# Changes to an antibody Fv and their predicted effects on binding to a MarR-family regulator

The starting design was an antibody Fv modelled against a MarR-family transcriptional regulator from the Terrabacteria group, possibly a single domain of that protein. All structures were computed rather than measured, as was each judgement of whether a change raised, lowered or preserved binding.

Target sequence: MGTRLEDLPACPVETTLTLIGSKWQVLILRDLTVNGTMRFKELQRSIGRISQKVLTSNLRAMEGSGLVHREVFAEVPPRVEYSLTELGQTLAPVLDALRQWGESYRERLRKE

Starting design: VH: EVQLVQSGAEVKKPGESLKISCKGSGYTFTSYPIGWVRQMPGKGLEWMGIIYPRLDKTRYSPSFQGQVTISADKSISTAYLQWSSLKASDTAMYYCARSGEGLIYPVAFAYWGQGTLVTVSS VL: QSVLTQPPSVSGAPGQRVTISCTGSSSKVGPVYYVHWYQQLPGTAPKLLIYGNDKRPSGVPDRFSGSKSGTSASLAITGLQSEDEADYYCQSYINRRSIFVFGGGTKLTVL

The two are predicted to dock like this:
């Protein structure tokens, strides 16, 4: 519904970066993977050093690309929660690869 | 070394209150959630709930919502499972468990306490 | 109403291969995408055996392996040994509901 194939780069790596190329999008994905469903302020606190404006825009982008699910509960006041979609959850191996490479890189620098 | 050390076995009567503990060591306590799992005698594992100490947030299984209280004291790296009024059907082994460091997606329980046997009999 | 269904028991002779299934009902509780496996030896706490469908923690022998296809996951044990006699549980996480779910468990008997 949101993202159309003809609007994506031909290169699959570039396609992935189009969807999660922001540091903030990767950190949102990480925290929703580890912590499950979160409210906006919980996510903002968990990521740290992110403005409300930037978090809002990245969550909107990730909802539009089908990675994040936003659910509104009819309470007073309304409760809004964010979670990963089916598609968003399939990115866990990508996150793990980024983590593994990052750990290896950090270890390399310790030995220098 | 990551360790979860639980409080000792309990023998209680129906209607009594109980609070059992799970002390985490060898890691930054607030960085990882702690789950509680029940195992009734001869039965399987049942997830009861989980606490996220960094977020001061608790989630319960629908089967246990309102039946127990999960809490933590961050200053002593300890999670708790608490009943206000025990029933004979609460007789079980209770485990606490923590996720692994960046190796588990979505959250799985890589570290387990030794278990606390709770016996509730009249 | 287990989301994850396991056979109650399986058996095999030493040296053989056994598999344990874990089948979910994604239509009733939402998607179940990652399955983890635990071994529980008699009288002991569970131990993580496989995570993320097919990944082995350090220290778990390579004769244990996991796989997943659709809503069905499988734990395979090759070169079956007497010390493998235990209860095995699958577990998953329903991200949208923040719910952890265990399968009913499978008792493995080594003949």
């Amino acid at each position: 519904m949101g993202t159309r194939l003809e609007d994506l780069p031909a290169c699959p790596v570039e396609t992935t970066l189009t969807l999660i190329g922001s540091k903030w999008q990767v950190l949102i994905l990480r925290d929703l993977t580890v912590n499950g469903t979160m409210r906006f302020k919980e996510l903002q606190r968990s990521i740290g050093r992110i403005s409300q404006k930037v978090l809002t825009s990245n969550l909107r982008a990730m909802e539009g690309s089908g990675l994040v699910h936003r659910e509104v509960f009819a309470e007073v006041p309304p409760r809004v929660e964010y979670s990963l979609t089916e598609l968003g959850q399939t990115l866990a191996p990508v996150l793990d690869a980024l983590r593994q490479w990052g750990e290896s890189y950090r270890e390399r620098l310790r030995k220098e | 070394e990551v360790q979860l050390v639980q409080s000792g076995a309990e023998v209680k009567k129906p209607g009594e209150s109980l609070k059992i503990s799970c002390k985490g060591s060898g890691y930054t306590f607030t960085s990882y959630p702690i789950g509680w799992v029940r195992q009734m005698p001869g039965k399987g594992l049942e997830w009861m709930g989980i606490i996220y100490p960094r977020l001061d947030k608790t989630r319960y299984s629908p089967s246990f919502q309102g039946q127990v209280t999960i809490s933590a004291d961050k200053s002593i790296s300890t999670a708790y499972l608490q009943w206000s009024s025990l029933k004979a059907s609460d007789t079980a082994m209770y485990y606490c468990a923590r996720s692994g460091e960046g190796l588990i997606y979505p959250v799985a329980f890589a570290y387990w306490g030794q278990g606390t046997l709770v016996t509730v009999s009249s | 109403q287990s989301v994850l269904t396991q056979p109650p028991s399986v058996s095999g002779a030493p040296g053989q291969r056994v598999t344990i299934s874990c089948t979910g009902s994604s239509s009733k509780v939402g998607p179940v995408y990652y399955v983890h496996w635990y071994q529980q030896l008699p009288g002991t706490a569970p131990k993580l055996l496989i995570y993320g469908n097919d990944k082995r923690p350090s220290g778990v022998p390579d004769r244990f392996s996991g796989s997943k296809s659709g809503t069905s996951a499988s734990l395979a044990i090759t070169g079956l040994q007497s010390e493998d006699e235990a209860d095995y549980y699958c577990q998953s996480y329903i991200n949208r509901r923040s719910i952890f779910v265990f399968g009913g468990g499978t008792k493995l008997t080594v003949l």

Residues were numbered sequentially along each chain, not by an antibody scheme. The Fv sat across the target's Gly36–Met38 loop and the neighbouring helices. In CDR-H2, heavy-chain Tyr52 hydrogen-bonded to the backbone of target Asn35, and Lys57 formed a salt bridge with target Glu42. In CDR-H3, heavy-chain Tyr105 lay against target Ala92 and Asp96, and Val107 against target Val34. Light-chain Tyr33 and Tyr34, in CDR-L1, met the helix bearing target Gln89, while Tyr93, Asn95, Arg96 and Ser98, in CDR-L3, made hydrogen bonds along target Leu32–Thr37. Each design was built on, and compared with, the best so far, termed the reference.

1. The predicted result of heavy-chain Y105E and V107R was poorer binding. Glu105 gave up the tyrosine's packing against target Ala92 and Asp96, and Arg107 exchanged contact with target Val34 for a hydrogen bond to the Leu32 backbone, which light-chain Asn95 ceased to bond. Charged side chains may have been poor substitutes for packing ones, particularly a carboxylate near target Asp96.

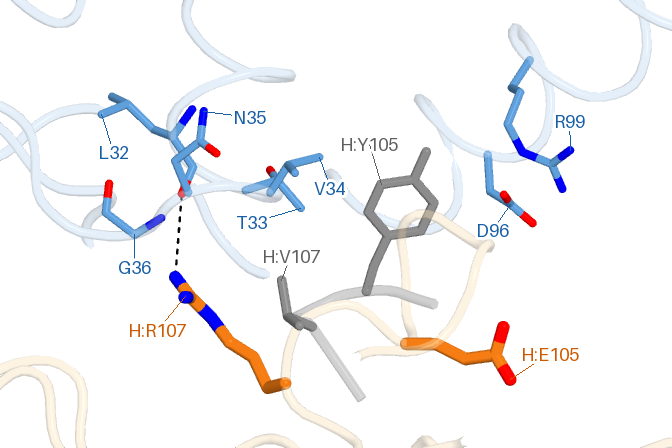
Heavy-chain V107R and Y105E near target Leu32, Val34 and Asp96, with old side chains gray, new ones orange and target residues blue. Here and below, any dashes link polar atoms that lie close in one sampled model; the discussion ignores those that don't recur across predictions.

2. With heavy-chain Y105F and light-chain N95S, interaction with the target was predicted to be strongly disfavoured. The Fv could not be placed reliably, so its new contacts were unknown. Asn95 had bonded to the backbone of target Leu32 and rested against Gln89. Serine may have been too short to do likewise, although Tyr105 also lost its hydroxyl.

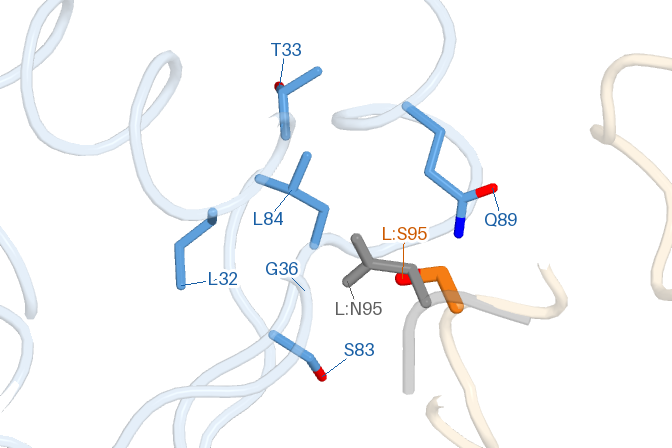
Light-chain N95S with target Leu32, Leu84 and Gln89.

3. In the light-chain Y34L and N95A design, the modelled hold on the target was far weaker. No dependable arrangement of the complex emerged. Neither nonpolar replacement could supply the former side-chain hydrogen bonds, from Tyr34 to the backbone of target Gln89 and from Asn95 to that of target Leu32, a plausible cause of the decline.

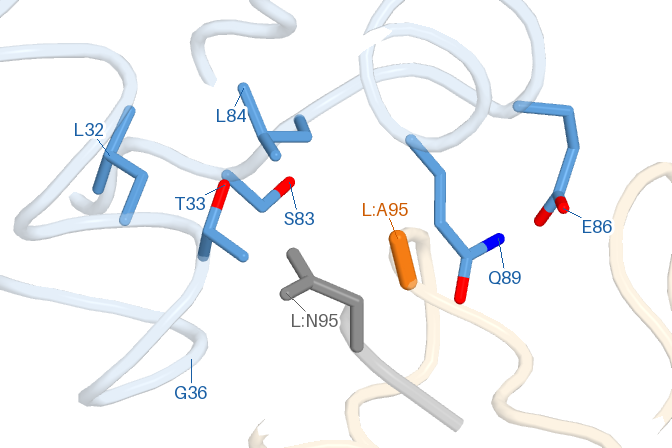
Light-chain N95A with target Leu32, Glu86 and Gln89.

4. Computed against the reference, light-chain Y33S with R97H was about level for binding. Ser33 lost the tyrosine's packing against target Glu86 and Gln89, while His97, like the arginine, only grazed the target. Neither original side chain appeared essential in this setting, and the reference was retained.

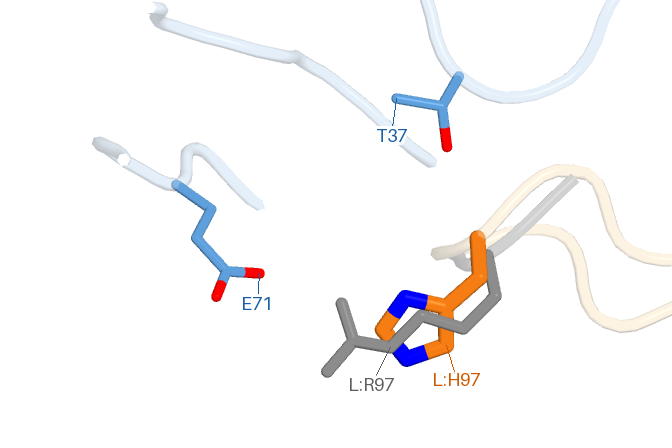
Light-chain R97H beside target Thr37 and Glu71.

5. Light-chain S98T left predicted binding essentially unchanged. Threonine lost the serine's hydrogen bond to the backbone of target Thr37, while heavy-chain Ile104 gained contact with target Leu95. Either the bond mattered little or the gain offset it. The change was not kept.

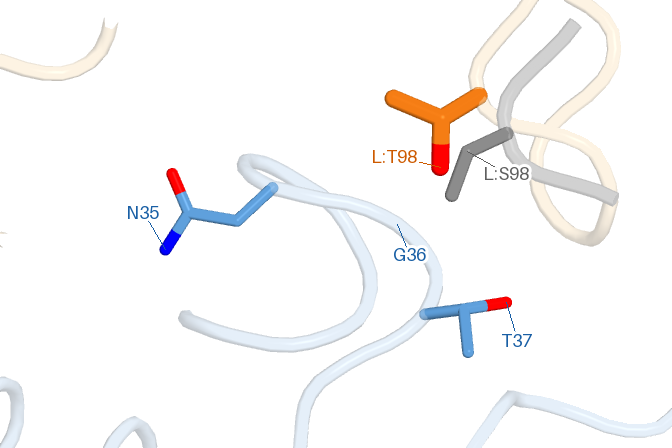
Light-chain S98T beside target Asn35, Gly36 and Thr37.

6. In a word, the prediction for heavy-chain P106Y was better. Proline had only brushed target Thr33, whereas tyrosine packed against Val34. Heavy-chain Arg54 and Arg59 gained hydrogen bonds to target Ser46 and Asn35 respectively, although Tyr52 lost its packing against the latter. The ring probably covered more nonpolar surface, and removing proline may have let CDR-H3 settle differently. This design became the reference.

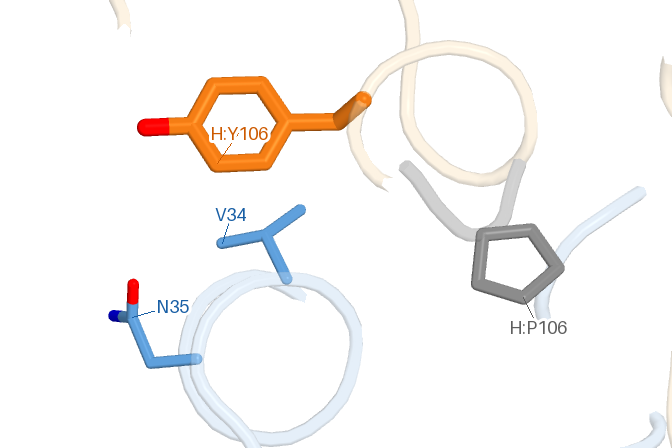
Heavy-chain P106Y near target Val34 and Asn35, with the old binder superimposed on the new pose.

7. The computed verdict on heavy-chain V107L was that binding was largely unaffected. Leucine, like valine, made only glancing contact with target Thr33 and Val34, so its extra length apparently added little. Light-chain Tyr93 lost a hydrogen bond to the backbone of target Asn35, and the reference stood.

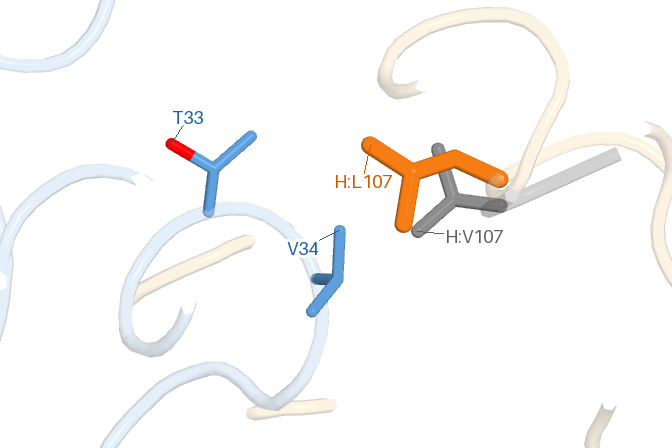
Heavy-chain V107L beside target Thr33 and Val34.

8. Under light-chain R96F, the modelled interaction was disfavoured. The residue's backbone still bonded to target Thr37, but phenylalanine did not reproduce the arginine's packing against target His69. Heavy-chain Arg54 also lost a hydrogen bond to target Ser46. A long, flexible side chain seemed to reach the histidine more readily than a rigid ring.

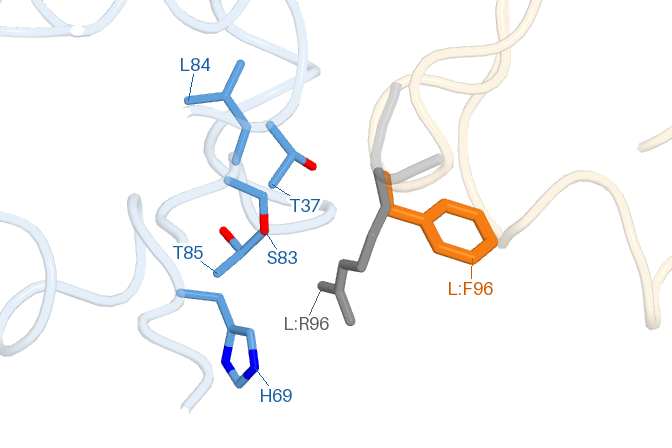
Light-chain R96F with target Thr37 and His69.

9. In the light-chain Y34L and N95S design, the predicted hold on the target was much weaker. The position of the Fv was left uncertain. In the reference, Tyr34 had only skimmed the target, whereas Asn95 had bonded to the backbones of target Leu32 and Thr33. This pointed towards the asparagine as the costlier loss, without isolating it.

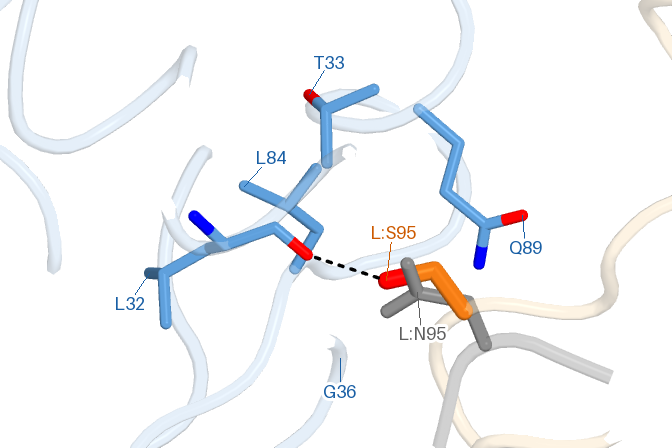
Light-chain N95S with target Leu32, Thr33 and Gln89.

10. Relative to the reference, heavy-chain Y105W with light-chain Y33V was computed to be positive for binding. Neither tyrosine had retained a stable contact, and Trp105 made none, but Val33 packed against target Glu86 and Gln89. Light-chain Asn95 gained packing against target Leu84, and Arg97 a salt bridge with target Glu71, while heavy-chain contacts with target Ser46 were lost. Closer seating of the light chain was a possible explanation. Both changes were carried forward.

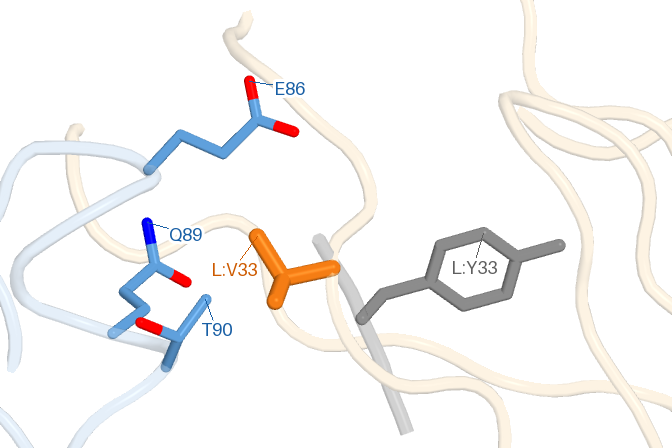
Light-chain Y33V beside target Glu86, Gln89 and Thr90.

11. Heavy-chain L103R with light-chain Y34I, N95S and R96L greatly weakened predicted binding. No trustworthy pose was obtained. Leu103 had occupied a partly nonpolar patch including target Thr33, Val34 and Leu95, perhaps ill suited to arginine. The light-chain changes removed side chains that had bonded to target Gln89, Leu32, Leu84, His69 and Glu71, so no single loss could be blamed.

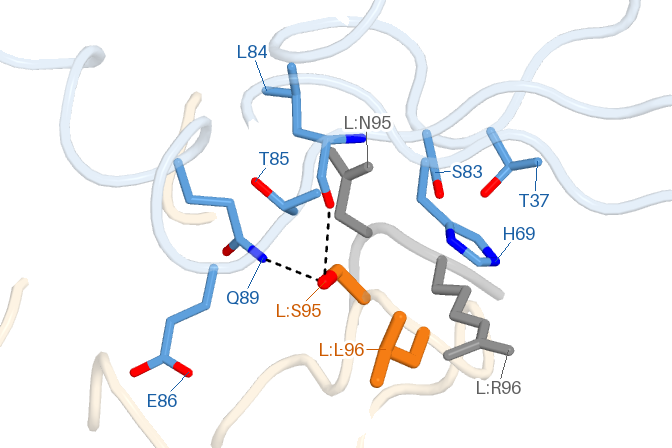
Light-chain N95S and R96L with target Thr37, His69, Leu84 and Gln89.

12. Taken together, heavy-chain Y106I and V107T with light-chain N95Y and R96H were predicted to be worse. Ile106 still packed against target Val34, but Thr107 had no lasting contact. Tyr95 kept its packing yet lost the asparagine's bonds to the backbones of target Leu32 and Leu84, and His96 engaged neither target His69 nor Glu71. Packing apparently could not replace these polar contacts.

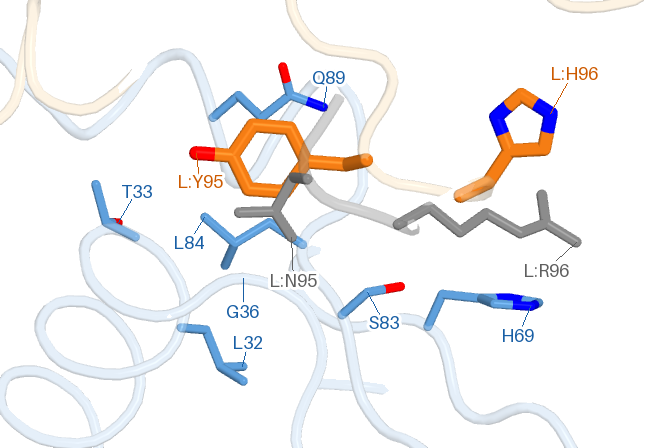
Light-chain N95Y and R96H with target Leu32, His69 and Leu84.

13. The predicted result of heavy-chain V107L with light-chain Y93F was improved binding. Leu107 now packed against target Val34. Phe93 stayed against target Gly36 without the hydroxyl's bonds to the Asn35 and Gly36 backbones, and light-chain Arg96 lost its polar links to target His69 and Glu71. Better nonpolar fit may have outweighed these losses. V107L alone had been neutral, but in an earlier reference, so credit could not be assigned. Both changes were kept.

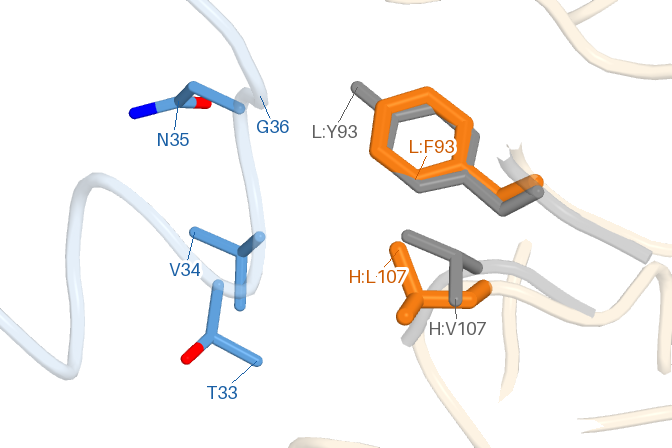
Light-chain Y93F and heavy-chain V107L along target Thr33–Gly36.

14. With light-chain F93Y and N95Q, the computed interaction was disfavoured. The restored tyrosine did not recover its hydrogen bonds and scarcely met the target. Gln95 still bonded to the backbone of target Leu32 but not to that of Leu84, and heavy-chain Leu107 lost its packing against target Val34. The longer amide may have fitted less precisely between the target segments.

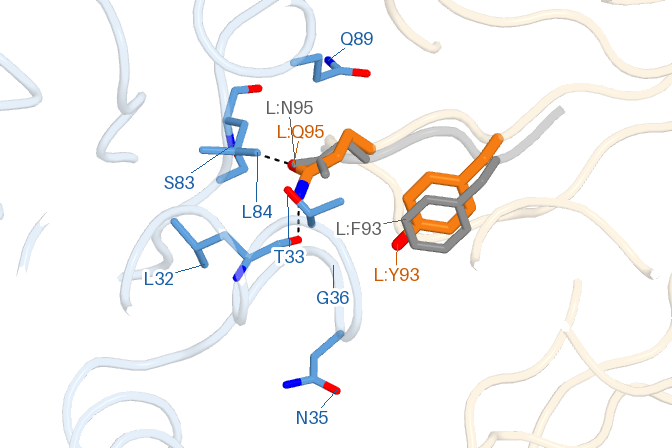
Light-chain N95Q and F93Y with target Leu32, Gly36 and Leu84.

15. In the design carrying heavy-chain E101N and light-chain F93S, the modelled hold was weaker. Position 101 remained at the fringe of target Arg99, whereas Ser93 lost the ring's contact with target Gly36. Heavy-chain Arg59 also lost its bond to the backbone of target Asn35. Glycine leaves the backbone open to a flat ring, and serine was probably too small to cover it.

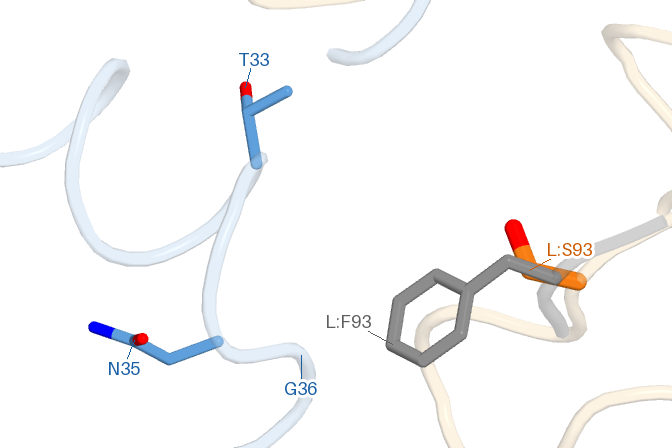
Light-chain F93S beside target Thr33, Asn35 and Gly36.

16. Computed against the reference, heavy-chain Y32V and S99T with light-chain P57L and S98A were positive for binding. Only Ala98 contacted the target steadily, trading the serine's bonds to the backbones of target Asn35 and Thr37 for packing against Gly36. Heavy-chain Lys57 lost its salt bridge with target Glu42. These contacts did not clearly explain the gain. All four changes were kept.

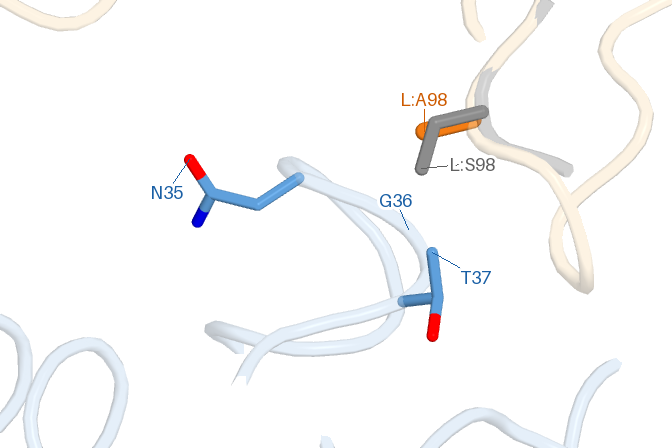
Light-chain S98A beside target Asn35, Gly36 and Thr37.

Design 16 was the best overall and was predicted to bind far better than the starting design. It carried heavy-chain Y32V, S99T, Y105W, P106Y and V107L, and light-chain Y33V, P57L, Y93F and S98A.

Final design: VH: EVQLVQSGAEVKKPGESLKISCKGSGYTFTSVPIGWVRQMPGKGLEWMGIIYPRLDKTRYSPSFQGQVTISADKSISTAYLQWSSLKASDTAMYYCARTGEGLIWYLAFAYWGQGTLVTVSS VL: QSVLTQPPSVSGAPGQRVTISCTGSSSKVGPVVYVHWYQQLPGTAPKLLIYGNDKRLSGVPDRFSGSKSGTSASLAITGLQSEDEADYYCQSFINRRAIFVFGGGTKLTVL

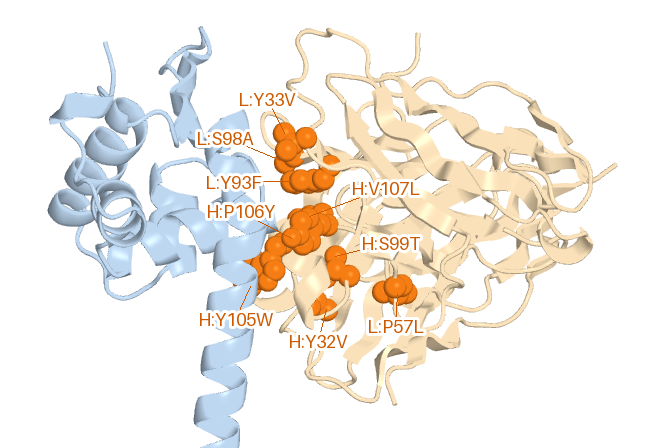
The whole final complex, with the target pale blue, the binder pale orange and side chains differing from the start as orange spheres.

The final interface was modelled with confidence, and the predictions favoured large aromatic or aliphatic side chains in CDR-H3. Heavy-chain Ile104 and Leu107 covered target Val34, and Tyr106, the only change to improve predicted binding on its own, now lay against target Ala92. Trp105, though without stable contact when introduced, spanned target Arg30, Thr33, Val34 and the Ala92–Arg99 stretch, hydrogen-bonding to Asp96. Alongside, heavy-chain Tyr52, Arg54, Lys57 and Arg59 supplied hydrogen bonds to target Val34, Asn35, Thr37 and Ser46.

On the light chain, the predictions favoured Asn95, whose short amide bridged the backbones of target Leu32 and Leu84, and a long Arg96 against target His69, with Arg97 pairing with target Glu71. The preferred designs also placed nonpolar Phe93 and Ala98 over target Gly36, and Val33 and Tyr34 against target Gln89. Every design replacing Asn95 fared worse, most severely with serine or alanine, although each carried other changes. The predictions also argued against phenylalanine at light-chain 96 and, again only from combined changes, against aliphatic residues at light-chain 34, serine at light-chain 93, and charges at heavy-chain 103, 105 and 107.